Design review: a nanobody against a Neisseriaceae DUF1508 protein

The starting design was a 112-residue nanobody (VHH), set against one helix of a DUF1508 domain-containing protein from Neisseriaceae and the strands beside it. All structures and binding outcomes here were computed from modelled interfaces, and none was measured. Residues are numbered sequentially along each chain, not by an antibody scheme.

Target sequence: MSGKFEISASSNGKFLFNLKARNGQVILTSQLFDSLHHAVEAAQALQQDNKLADRIHRKVSTAGEPYFSIHGDGDKVIARSQMYSSNTAMEKGIDSVLEHAPQALLVDTTAE

Starting nanobody: EVQLVESGGGLVQAGGSLRLSCVASGISLRNSINAWYRQPPGNERDWVATIGSHATDYADSVKGRFTVSRDNAKNTLYLQMNSLEPEDTATYYCWDYRRPIWGQGTLVTVSS

Co-folded model of the target and the binder:
């Protein structure tokens, strides 16, 4: 079973995607998009980007927790990870994104 | 084997209407994200419309004139095209984001 880019609607009529690993864990959550198509295109762009590793920016929260974000055109943040307990855990999360994104199918969960 | 087969194209006078169909086999369109694209003669493929379970989205050039819909019982995607203009002349393709394979398309020619 591959991972998934799940497209969802927010309560404000905006849209987002989550990248889920094979085990169902959310490993990326996107920014909010004004339209369904923009969310779909953003997910597809990550799926098809053969240099996705170059768009990953490693960061540290104000509480000292490692995390990473994915940047798109114009250096805009497209998606971010959860907070991790260590740099080692964050690097496994990055590896998981790079493993799952090219094979992840785009699916619609707005009906749930 | 997954297939998406477009039909319903033809020659139509400006101001007229056509309904395009896309029958899916080997995959259910339920909970899918589907789209219509078109390729005008000598030009690149352009996005037309996108449909999910609870939202639709349209390119500005077709908004108000075209309606995308889906009949899950017939596993069929539709594009209702009204108030057709010569610039709508193109080969129209349907798309499923889970199986990114293009079909033959269906040609629409709008005469002045």
């Amino acid at each position: 079973m591959s991972g998934k880019f799940e497209i969802s609607a927010s309560s404000n009529g905006k849209f987002l995607f989550n990248l889920k690993a094979r085990n169902g864990q959310v490993i990326l959550t996107s920014q909010l998009f004004d339209s369904l198509h923009h969310a779909v295109e953003a997910a597809q762009a990550l799926q098809q980007d053969n240099k996705l590793a170059d768009r990953i920016h490693r960061k540290v929260s104000t509480a000292g927790e490692p995390y990473f974000s994915i940047h798109g055109d114009g250096d805009k943040v497209i998606a971010r990870s959860q907070m991790y307990s260590s740099n080692t855990a964050m690097e496994k999360g990055i590896d998981s994104v790079l493993e799952h994104a090219p094979q992840a199918l785009l699916v619609d969960t707005t009906a749930e | 084997e997954v297939q998406l087969v477009e039909s319903g194209g033809g020659l139509v006078q400006a101001g007229g209407s056509l309904r395009l169909s896309c029958v899916a086999s080997g995959i259910s369109l339920r909970n899918s994200i589907n789209a219509w694209y078109r390729q005008p003669p000598g030009n690149e493929r352009d996005w037309v419309a996108t449909i999910g379970s609870h939202a639709t989205d349209y390119a500005d050039s077709v908004k108000g004139r075209f309606t995308v819909s889906r009949d899950n019982a017939k596993n069929t995607l539709y594009l209702q095209m009204n108030s057709l203009e010569p610039e709508d002349t193109a080969t129209y393709y349907c798309w499923d984001y889970r199986r990114p394979i293009w079909g033959q398309g269906t040609l629409v020619t709008v005469s002045s």

The binder's CDR1 lay against target Ile7, Val40, Val107 and Asp108. Its CDR2 ran from target Ser35, Leu36 and His37 across to Phe15, Asp108 and Ala111, while framework Trp47 also held His37. CDR3 touched target Val40, Gln44, Leu106 and Val107. Each round was built on the parent sequence, the best design up to that point.

Round 1. D57N changed a CDR2 aspartate that lay against target His37 and hydrogen-bonded to its backbone and to Ser35. The predicted effect on binding was unfavorable, and the parent stayed. The variant had no reliable pose, so any explanation is tentative, but a negative charge may suit the start of this target helix, where backbone NH groups are exposed.

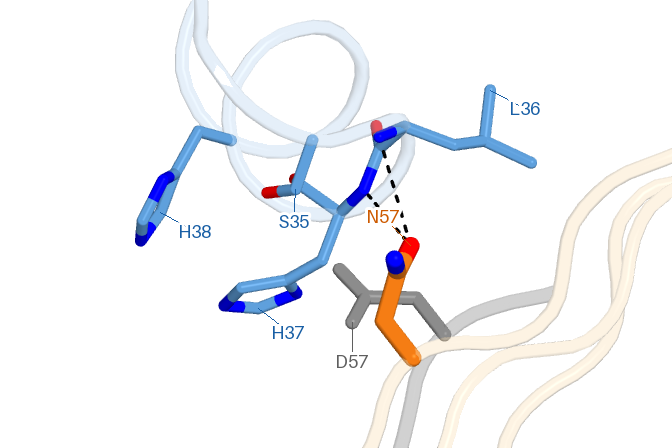
D57N near target Ser35, Leu36, His37 and His38, with the old side chain gray, the new one orange and target residues blue. Dashes in these pictures mark polar contacts in a single prediction; the text goes by what most predictions agree on, which may be fewer bonds.

Round 2. N31R+H54G altered CDR1 Asn31, paired backbone to backbone with target Asp108, and CDR2 His54, which rested on target Ala111. Carrying both, the binder was predicted to be far stronger, and it became the parent. Arg31 kept the pairing, and Gly54 made a backbone hydrogen bond to target Thr110. Binder Tyr37 and Tyr97 gained hydrogen bonds to target Glu41, while Arg98 left target Val107. Glycine may have let CDR2 settle closer, but neither mutation was tested alone.

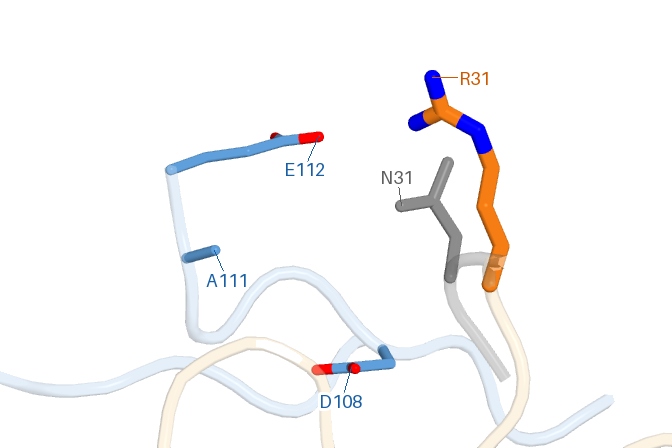
N31R near target Asp108, Ala111 and Glu112.

Round 3. G52L added bulk at a CDR2 glycine that only grazed target Leu36, Asp108 and Thr110. The modelled effect on binding was strongly negative, and it was dropped. Leu52 pressed against all three, but binder Tyr37 and Thr50 lost their hydrogen bonds to target Glu41 and His37, and Ile33 slid from target Val40 toward Leu106 and Val107. Leucine probably wedged the binder off the helix.

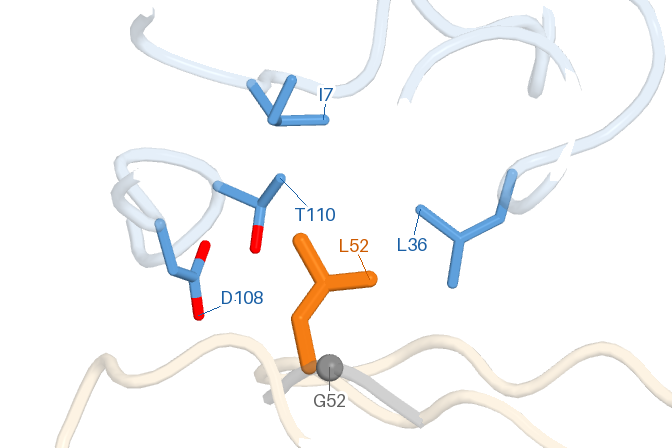
G52L among target Ile7, Leu36, Asp108 and Thr110.

Round 4. A55M lengthened a CDR2 side chain resting on target Phe15 and Leu36. The parent was predicted to remain much the better binder and was kept. Met55 also reached target Ala9, but binder Tyr37 lost its hydrogen bond to target Glu41, and Trp47 and Thr50 lost theirs to target His37. Accommodating methionine apparently displaced this polar network.

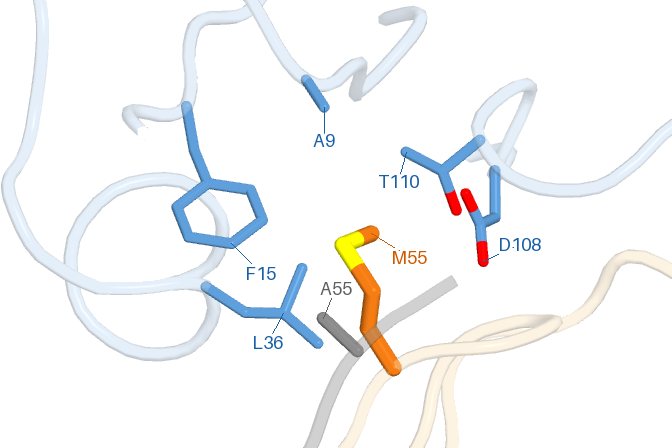
A55M near target Ala9, Phe15, Leu36, Asp108 and Thr110.

Round 5. I33L reshaped the CDR1 residue seated on target Ile7, Val40 and Asp108. Its computed effect on binding was unfavorable, so isoleucine stayed. Leu33 touched the same residues, yet the binder lost its backbone pairing with target Asp108 and hydrogen bonds to Glu41 and His37. Branching farther from the backbone may fit this patch less well.

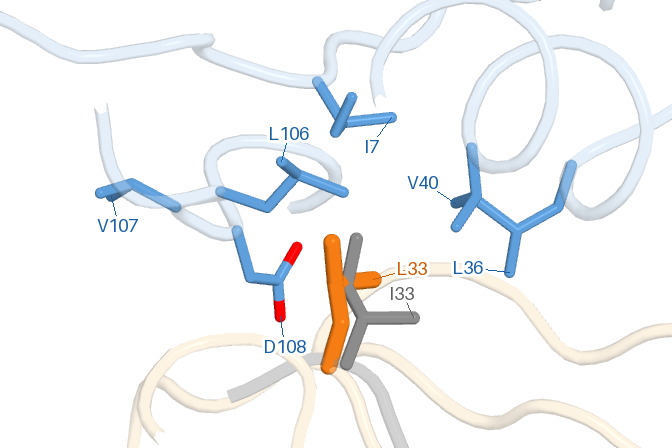
I33L among target Ile7, Leu36, Val40, Leu106, Val107 and Asp108.

Round 6. D57S shortened the aspartate bonded to target Ser35 and His37. With serine, the binder was expected to be weaker than the parent, which stood. Ser57 kept only the bond to the His37 backbone, and contacts with target Ile7, Glu41 and Asp108 were lost elsewhere. A lone hydroxyl seemed unable to replace the carboxylate.

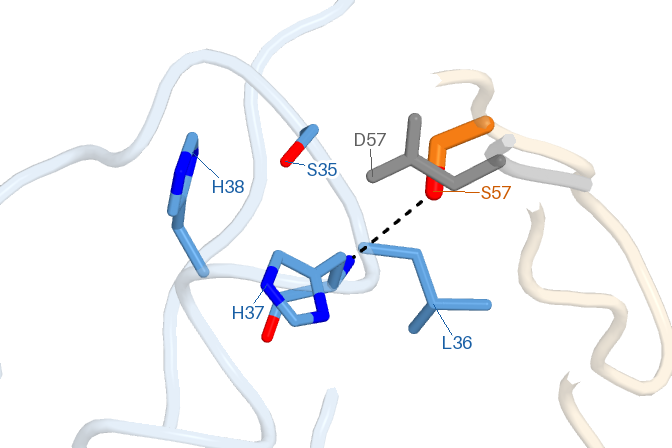
D57S near target Ser35, Leu36, His37 and His38.

Round 7. G52A put a methyl group on the glycine skimming target Leu36, Asp108 and Thr110. The predicted effect on binding was positive, and this became the parent. Ala52 nestled against Leu36 and Thr110 with no contacts lost elsewhere. It probably filled a gap too small for leucine.

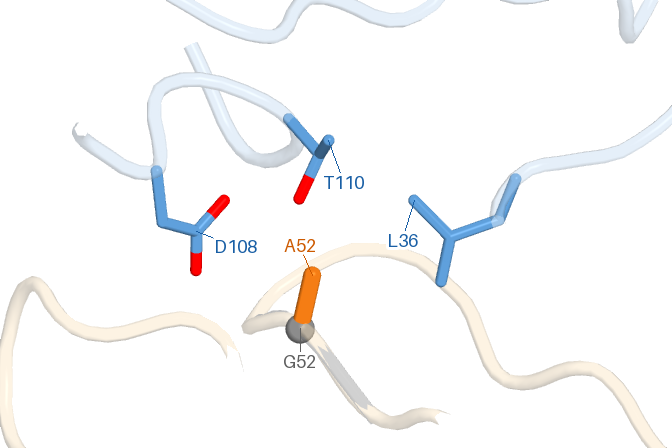
G52A near target Leu36, Asp108 and Thr110.

Round 8. A55G removed the methyl that now rested on target Phe15. The variant was predicted to roughly match the parent as a binder and was not adopted. Gly55 merely brushed target Leu36, suggesting that the Phe15 contact contributed little.

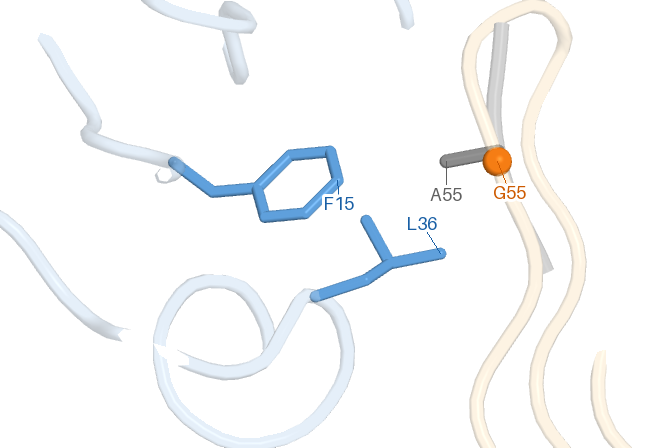
A55G near target Phe15 and Leu36.

Round 9. S53P+D57S changed CDR2 Ser53, hydrogen-bonded to target Asp108 and Thr110, and Asp57, bonded to target Ser35 and His37. The computed effect on binding was highly unfavorable, and both were discarded. No dependable pose emerged. D57S had already been costly alone, and proline, lacking both a backbone NH and a hydroxyl, plausibly added to the damage.

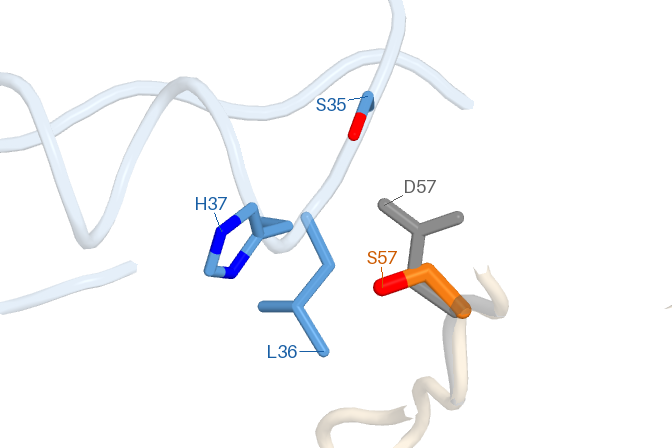
D57S near target Ser35, Leu36 and His37, with the variant laid onto the earlier design's pose.

Round 10. S32P replaced a CDR1 serine in faint contact with target Asp108. Carrying it, the binder was predicted to be far weaker, and the parent stayed. Pro32 touched Asp108 just as lightly, and binder Thr50 lost its bond to target His37. These contacts hardly explain so large a drop, though proline may have strained the loop.

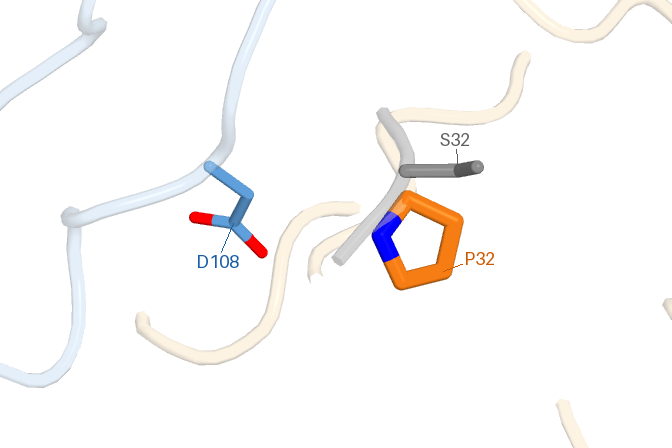
S32P beside target Asp108.

Round 11. I33V+A52I trimmed Ile33, on target Ile7, Val40 and Asp108, and enlarged Ala52, on target Leu36 and Thr110. The modelled effect on binding was negative, so neither was kept. Val33 held its partners and added target Val107, while Ile52 traded Thr110 for Asp108. Binder Thr50 and Gly54 lost their bonds to target His37 and Thr110. Crowding at position 52 would fit round 3, but was not isolated here.

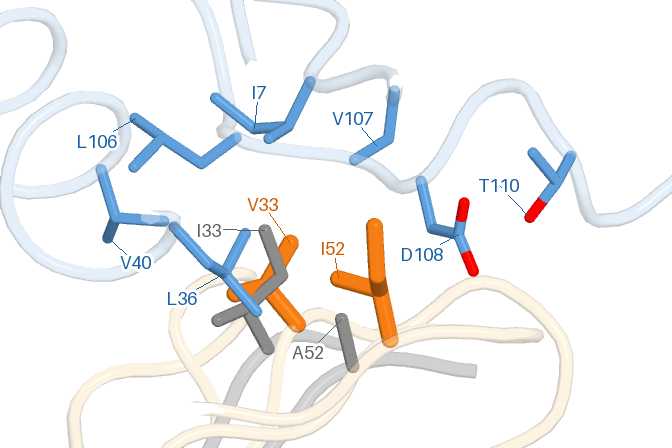
I33V+A52I among target Ile7, Leu36, Val40, Leu106, Val107, Asp108 and Thr110.

Round 12. D57G deleted the side chain holding target Ser35 and His37. The parent was predicted to bind far better and was retained. Gly57 made no lasting contact, and binder Thr50 lost its His37 bond as well. Aspartate thus appeared to anchor this side of the interface.

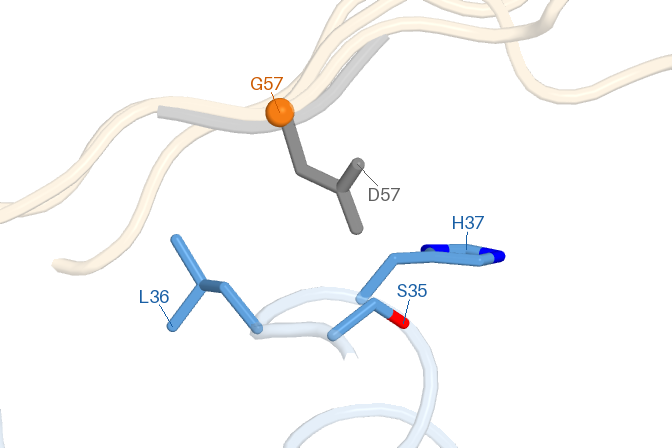
D57G near target Ser35, Leu36 and His37.

Round 13. I33S+P100I changed Ile33, on target Ile7, Val40 and Asp108, and CDR3 Pro100, which had no consistent target contact. The predicted effect on binding was very unfavorable, and the pair was dropped. The model could not place the binder with confidence. A small polar residue on a largely hydrophobic patch is a plausible cause, although P100I may have contributed.

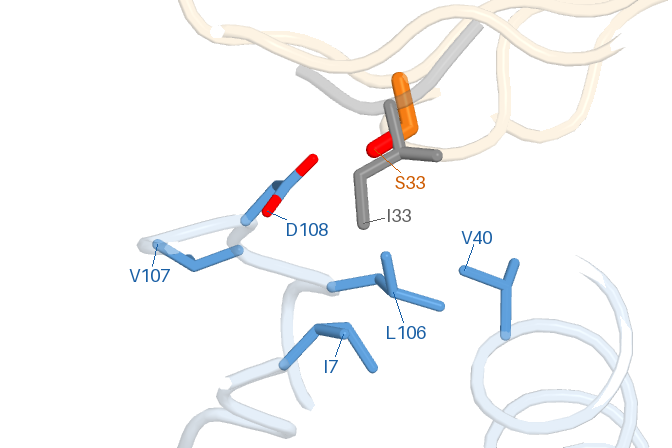
I33S near target Ile7, Val40, Leu106, Val107 and Asp108.

Round 14. I33V+T56S took a carbon each from Ile33, on target Ile7, Val40 and Asp108, and CDR2 Thr56, which grazed target Leu36. The binder was expected to be about as strong as the parent, which stayed. Val33 exchanged target Ile7 for Leu106, and Ser56 remained peripheral. Valine probably preserved enough of isoleucine's beta-branched shape.

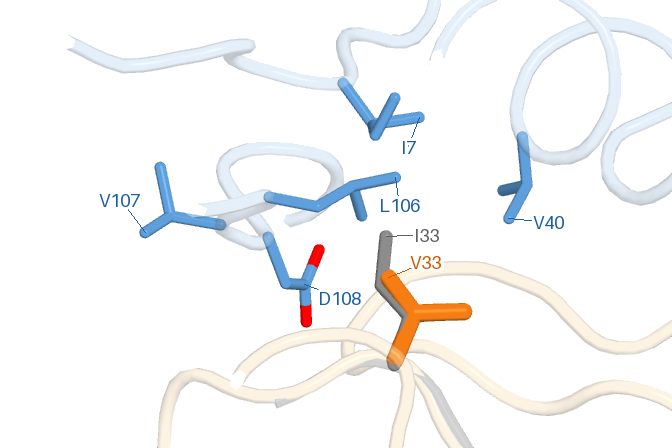
I33V near target Ile7, Val40, Leu106, Val107 and Asp108.

Round 15. I33V+Y97F combined the same trim with a change to CDR3 Tyr97, which lay on target Val40, Glu41, Gln44 and Leu106 and hydrogen-bonded to Glu41. The computed effect on binding was negative, and neither went forward. Val33 sat as in round 14, while Phe97 lost only Glu41. Since valine had seemed tolerable, the missing hydroxyl was the likelier cause.

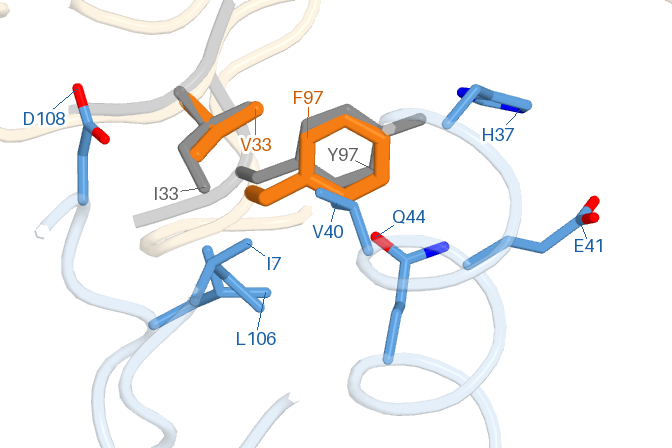
I33V+Y97F among target Ile7, His37, Val40, Glu41, Gln44, Leu106 and Asp108.

Round 16. G54Y+Y97H replaced Gly54, bonded to target Thr110, and Tyr97, spanning target Val40, Glu41, Gln44 and Leu106. The parent was predicted to be by far the better binder and stayed. Tyr54 rested on target Ala111 instead, and His97 kept only Leu106, bonding to its backbone. The binder also lost its Asp108 backbone pairing and a His37 bond. Either bulk at 54 or shorter reach at 97 could have been responsible.

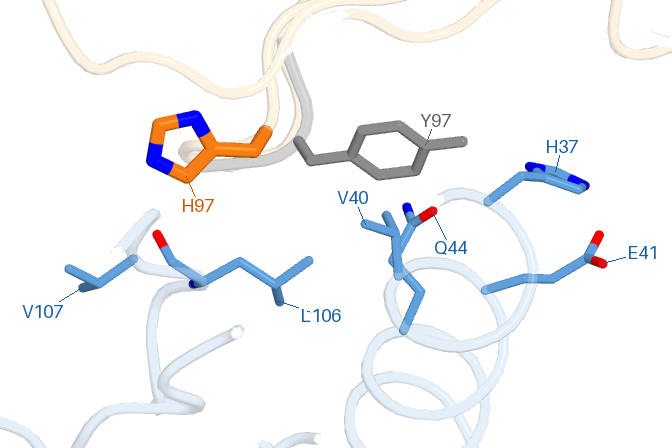
Y97H near target His37, Val40, Glu41, Gln44, Leu106 and Val107.

Round 17. P100R replaced the CDR3 proline that had no regular target partner. The predicted effect on binding was favorable, and it was adopted. Arg100 lay against target Gln47 and hydrogen-bonded to it, and binder Ile33 added target Leu106. The long polar side chain probably extended the interface along the helix without disturbing its center.

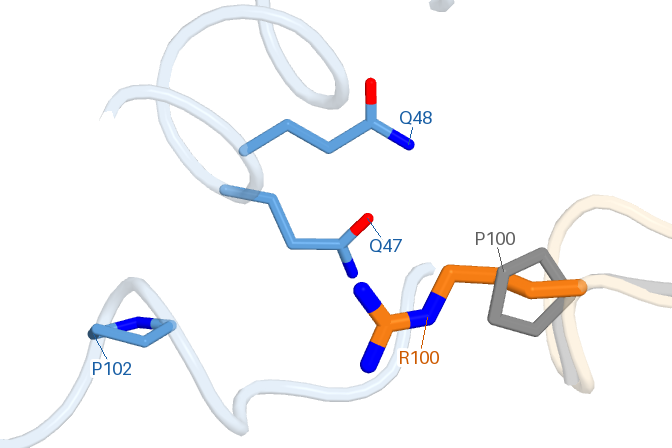
P100R near target Gln47, Gln48 and Pro102.

The best design carried N31R+G52A+H54G+P100R. It had a confidently modelled interface and was predicted to bind far better than the start.

Final nanobody: EVQLVESGGGLVQAGGSLRLSCVASGISLRRSINAWYRQPPGNERDWVATIASGATDYADSVKGRFTVSRDNAKNTLYLQMNSLEPEDTATYYCWDYRRRIWGQGTLVTVSS

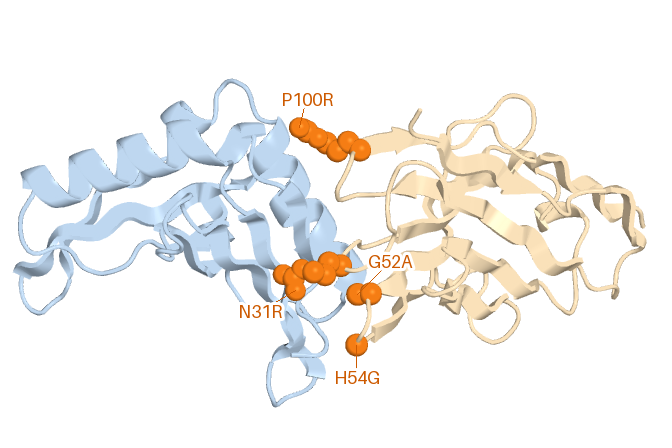
The final complex, target pale blue and binder pale orange, with side chains that differ from the start as orange spheres.

Against this target, the predictions favored holding the helix and the Asp108 strand together. On the helix, they favored binder Asp57 at target Ser35 and His37, supported by Trp47 and Thr50, tyrosines at 37 and 97 for target Glu41, and Arg100 for target Gln47. Between helix and strand, binder position 33 suited a beta-branched hydrophobe, and position 52 suited alanine.

Target Asp108 and Thr110 were held by hydrogen bonds from binder Arg31, Ser53 and Gly54, largely through the backbone, with a salt bridge from framework Arg70 to Asp108. Arg31 and Gly54 were favored only as a pair, and Arg31 sat near the like charge of target Lys4.

The predictions argued against bulk at binder positions 52 and 55, proline at 32, leucine at 33 and every tested replacement of Asp57. On evidence from paired mutations only, they also disfavored serine at 33, proline at 53, tyrosine at 54 and losing the Tyr97 hydroxyl. Extra packing did not pay when it cost hydrogen bonds to target His37 and Glu41.